A nanobody against a Saprospirales plasmid stabilization protein

A helix-borne tyrosine, with a leucine, an arginine and a lysine nearby, marks the binding site on this plasmid stabilization protein from Saprospirales. The site also takes in a strand and several glutamates. All structures and binding effects described here are predictions, not measurements.

The target: MEPTYQIVLSSGAQQNLRDIYDYLHDHVSLETAEHVKEGLEAAIARLSQSPEANGLLKGHSSSIVYRRVLKWSYRIIFTIEEKQLIVVVIRVDNQKMSPSSLENLP

The starting nanobody: EVQLVESGGGLVQPGGSLRLSCAASGYTFRSYSMGWYRQAPGKGREFVAAISSRGNTDYADSVKGRFTISRDNSKNTVYLQMNSLRAEDTAVYYCAAYSFFVDGRAYWGQGTQVTVSS

Numbering runs sequentially along each chain, without an antibody scheme. Every change is in the nanobody, and each mutant is compared with the parent, the best design so far.

What happens when D58E in CDR2 is combined with F101M and A106I in CDR3? D58 forms a salt bridge with target R46, F101 lies against target L17, R18, Y21, K37 and E41, and A106 only grazes the strand. Predicted affinity increases, and all three changes carry forward. E58 keeps the bridge, M101 covers much the same patch, and I106 rests on target I7 and A45. The added hydrophobic contact may help, but no single change can be credited.

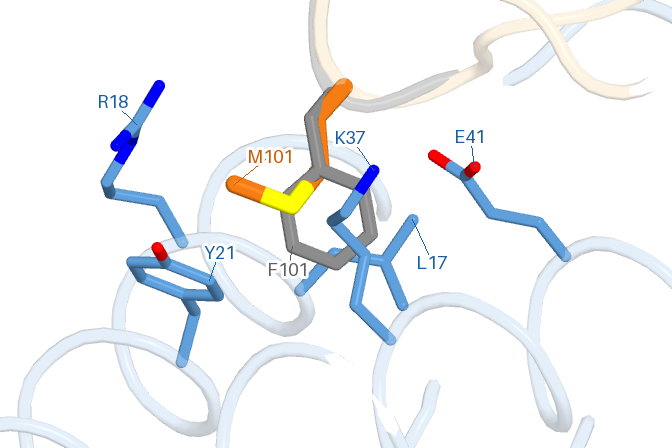
F101M beside target L17, R18, Y21, K37 and E41, with the old side chain gray, the new one orange and target residues blue. Here and below, any dashes link polar atoms that lie close in one sampled model; the text goes by what most predictions agree on, which may be fewer bonds.

What does G104L do in CDR3, where the glycine makes a backbone hydrogen bond with target L9? It is predicted to boost binding and joins the parent. Leucine keeps that bond and nestles against target L9 and Q14, probably covering surface that glycine leaves bare.

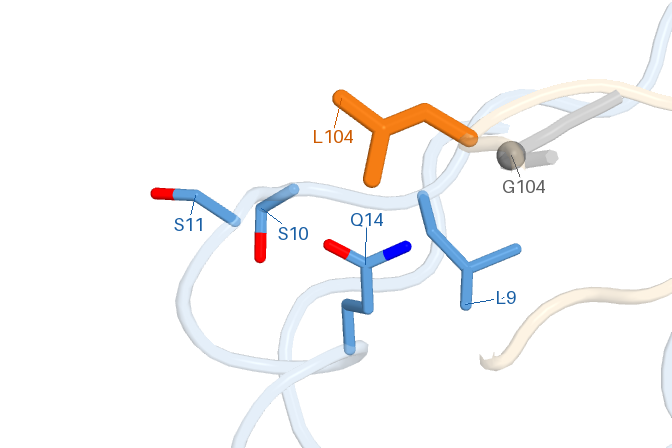
G104L with target L9, S10, S11 and Q14.

How do E58D, V102P and L104G fare together? E58 pairs with target R46, V102 in CDR3 brushes target Q14, and L104 contacts target L9 and Q14. Predicted affinity decreases sharply, and the parent stays. The mutant has no reliably modelled pose, so its contacts cannot be read. Proline might distort the loop, but the three changes cannot be separated.

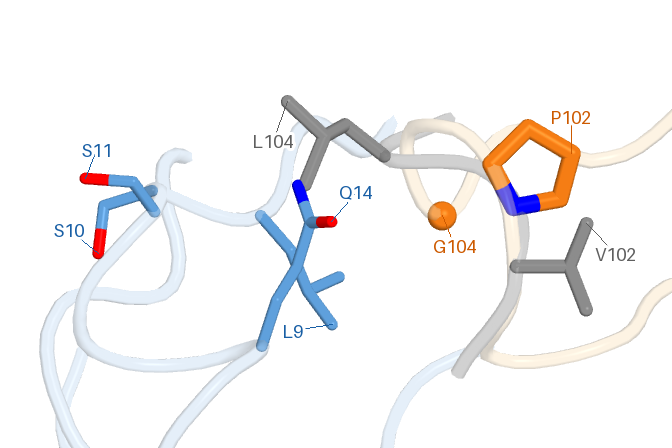
L104G and V102P with target L9, S10, S11 and Q14.

What about L104W, replacing the leucine that lies on target L9 and Q14? This is predicted to diminish binding greatly and is dropped. Tryptophan touches L9 but loses Q14 and the backbone bond, while nanobody F100 loses its own bond to Q14. The large ring seems to push the loop out of position.

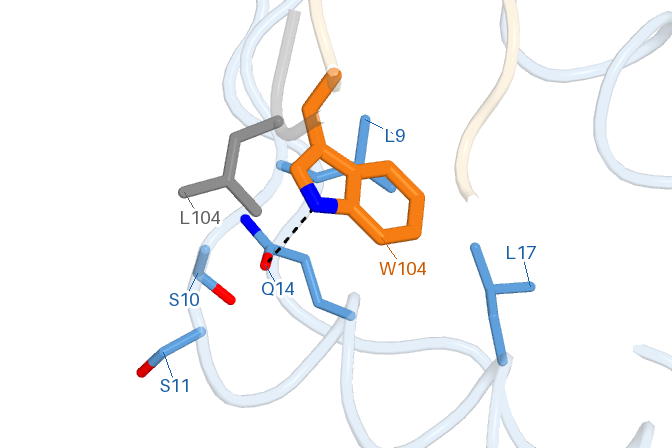
L104W with target L9, S10, S11, Q14 and L17.

Does S99N matter, when this CDR3 serine scarcely reaches target E41? Predicted affinity increases, and N99 enters the parent. Asparagine only skims target K37 and E41. Nanobody M101 regains a contact with target L17, while Y98 and F100 lose some of theirs. The loop may settle differently, but the contacts do not explain the gain.

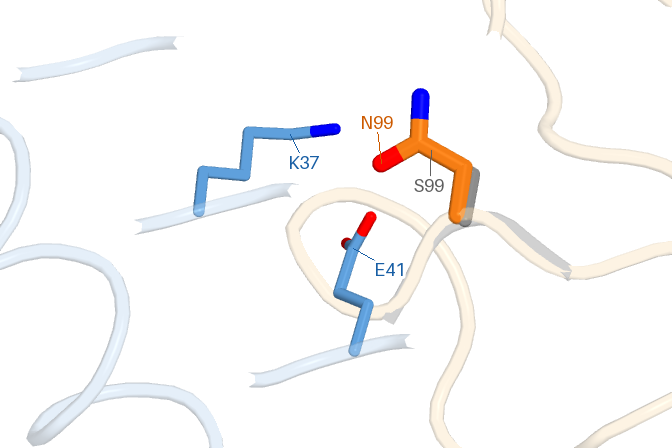
S99N with target K37 and E41.

What follows from V102K, at a valine that just brushes target Q14? Predicted affinity is essentially unchanged, so valine stays. Lysine makes equally little contact, and its charge apparently finds no partner.

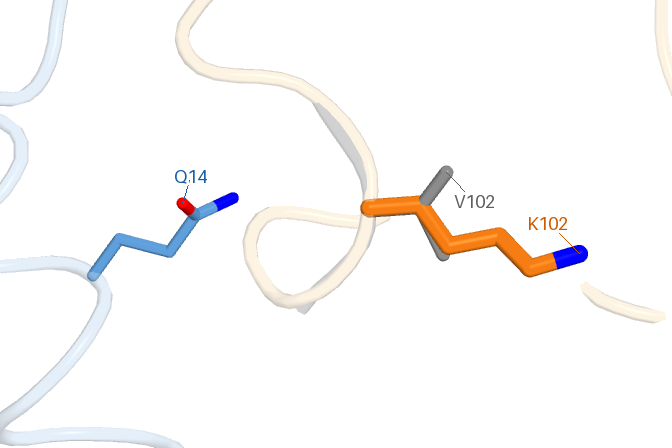
V102K with target Q14.

What does L104G do alone, removing the side chain that meets target L9 and Q14? Predicted affinity decreases, and leucine is retained. Glycine keeps the backbone bond but loses the side-chain contacts, supporting the idea that leucine's packing matters. The drop is smaller than in the triple mutant, suggesting that E58D, V102P or both added to that loss.

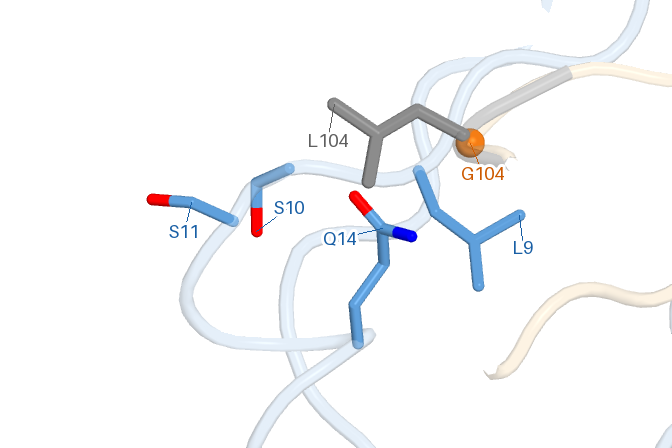
L104G with target L9, S10, S11 and Q14.

How does M101A compare, given that methionine lies across target L17, R18, Y21 and K37? It is predicted to diminish binding, so M101 remains. Alanine preserves backbone bonds to target Q14 and R18 but cannot reach across the patch. A long hydrophobic side chain likely suits the leucine, the tyrosine ring and the nonpolar stems of arginine and lysine.

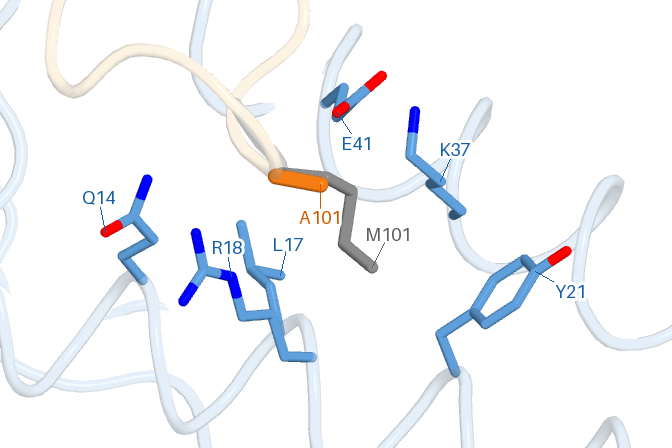
M101A with target Q14, L17, R18, Y21, K37 and E41.

What comes of N56R in CDR2, where asparagine hydrogen-bonds to target E38? Predicted affinity holds steady, and the parent is kept. Arginine merely grazes target H35 and E38, forming no salt bridge. The lost hydrogen bond appears dispensable.

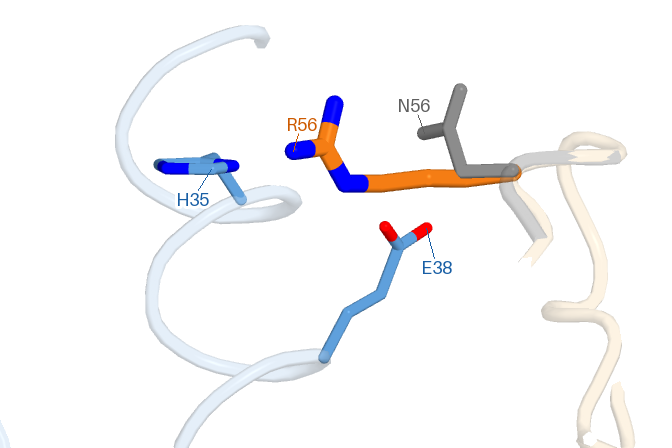
N56R with target H35 and E38.

And R54S, at a CDR2 arginine that leans on target E34 and forms a salt bridge with E38? Binding is predicted to stay about the same, and R54 remains. Serine hydrogen-bonds to E38 through both backbone and side chain, and nanobody S53 gains a bond there as N56 loses one. This rearrangement may offset the missing bridge.

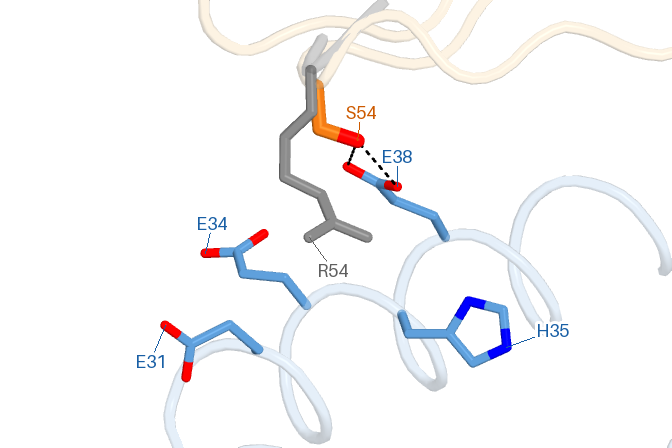
R54S with target E31, E34, H35 and E38.

What is the effect of S52E, where the CDR2 serine sits against target E38 and hydrogen-bonds to it? Predicted affinity decreases, and the mutant is set aside. Glutamate loses the bond and puts a negative charge beside E38, so repulsion is the likely cause.

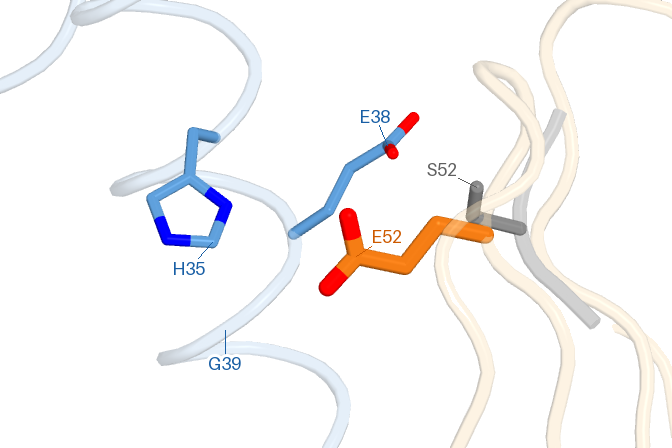
S52E with target H35, E38 and G39.

How does R54T behave in place of the arginine contacting target E34 and E38? It is predicted to diminish binding and is not kept. Threonine hydrogen-bonds to E38, but without the backbone bond or the help from S53 seen with serine. It may therefore compensate less well for the lost salt bridge.

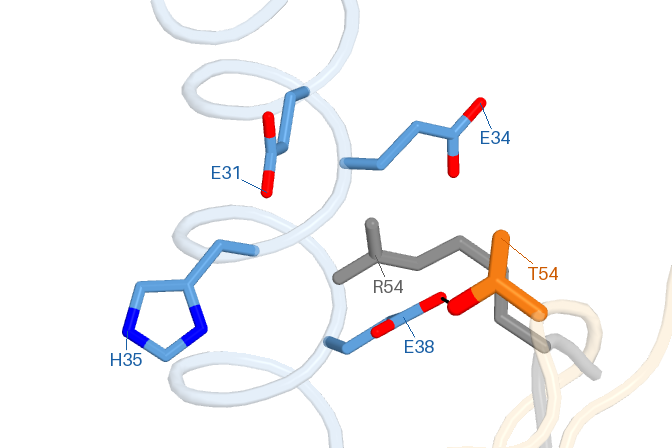
R54T with target E31, E34, H35 and E38.

What does Y98H do in CDR3, where tyrosine rests on target E41 and A45? Predicted affinity hardly moves, and tyrosine stays. Histidine keeps E41 but loses A45, while nanobody M101 gains a backbone bond to E41, perhaps balancing the loss.

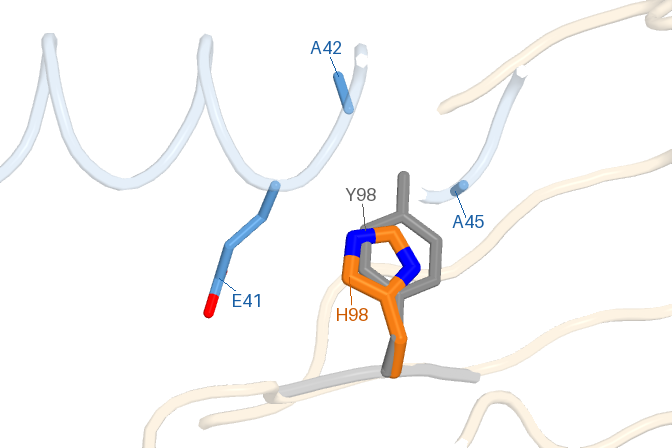
Y98H with target E41, A42 and A45.

Does V102I alter anything, given valine's faint contact with target Q14? Predicted binding is similar, and the parent stands. Isoleucine also just brushes Q14. As with lysine, the side chain seems to sit largely outside the interface.

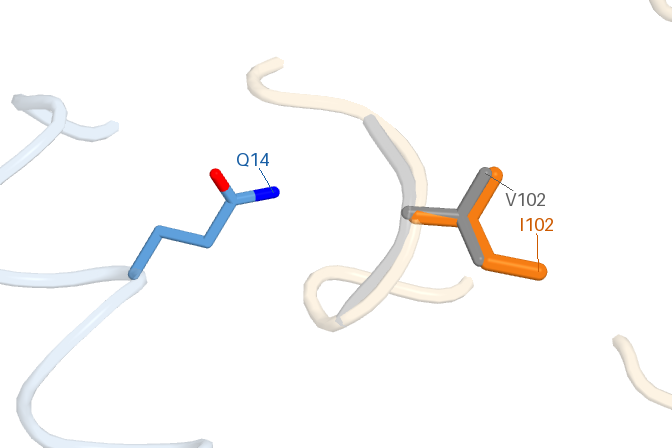
V102I with target Q14.

What about D103N, at a CDR3 aspartate on the fringe of target Q14? Predicted affinity stays level, and aspartate is kept. Asparagine is just as peripheral, suggesting that the charge matters little here.

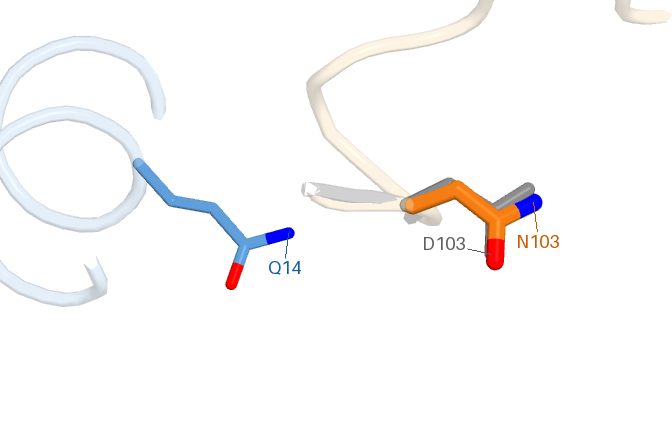
D103N with target Q14.

How does I106Y fare, where isoleucine contacts target I7 and A45 and makes a backbone bond with I7? Predicted affinity decreases steeply, so I106 stays. Tyrosine touches both residues and hydrogen-bonds to the A45 backbone, but the I7 backbone bond disappears. So do framework bonds from nanobody Y37 to target A45 and from Q39 to target E2 and T4. The bulky ring probably pries this edge apart.

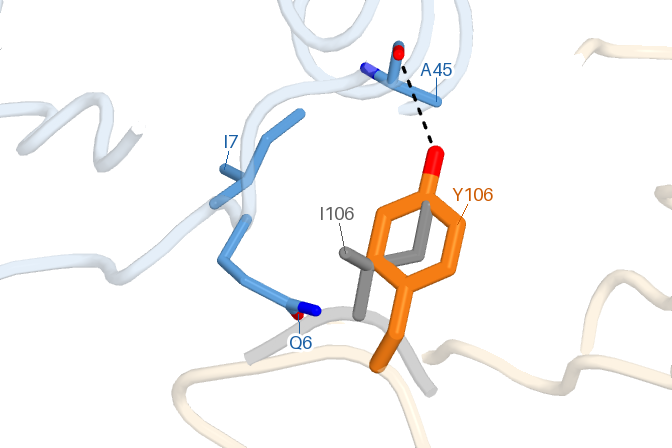
I106Y with target Q6, I7 and A45.

The best design overall carries D58E, S99N, F101M, G104L and A106I. Its modelled interface is confident, and its predicted affinity is far higher than at the start.

Its sequence: EVQLVESGGGLVQPGGSLRLSCAASGYTFRSYSMGWYRQAPGKGREFVAAISSRGNTEYADSVKGRFTISRDNSKNTVYLQMNSLRAEDTAVYYCAAYNFMVDLRIYWGQGTQVTVSS

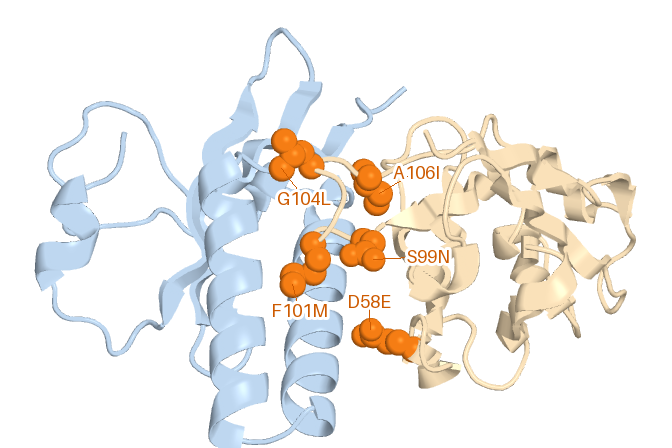
The final complex, with the target pale blue, the nanobody pale orange and side chains that differ from the start as orange spheres.

For this target, the predictions favor a CDR3 that bonds backbone to backbone with target I7 and L9, with medium aliphatic side chains at nanobody positions 104 and 106. They favor a long hydrophobic residue at 101 across target L17, R18, Y21 and K37, and asparagine over serine at 99. Nanobody F100, never varied, lies on target L9, E41 and I44.

In CDR2, the favored design offers target E38 a serine at 52 and an arginine or serine at 54, and pairs an acidic residue at 58 with target R46. Positions 56, 98, 102 and 103 tolerate the single changes tried. The predictions argue against large aromatics at 104 or 106, glycine at 104, alanine at 101, threonine at 54 and a negative charge at 52. Proline at 102 is suspect, though never tested alone.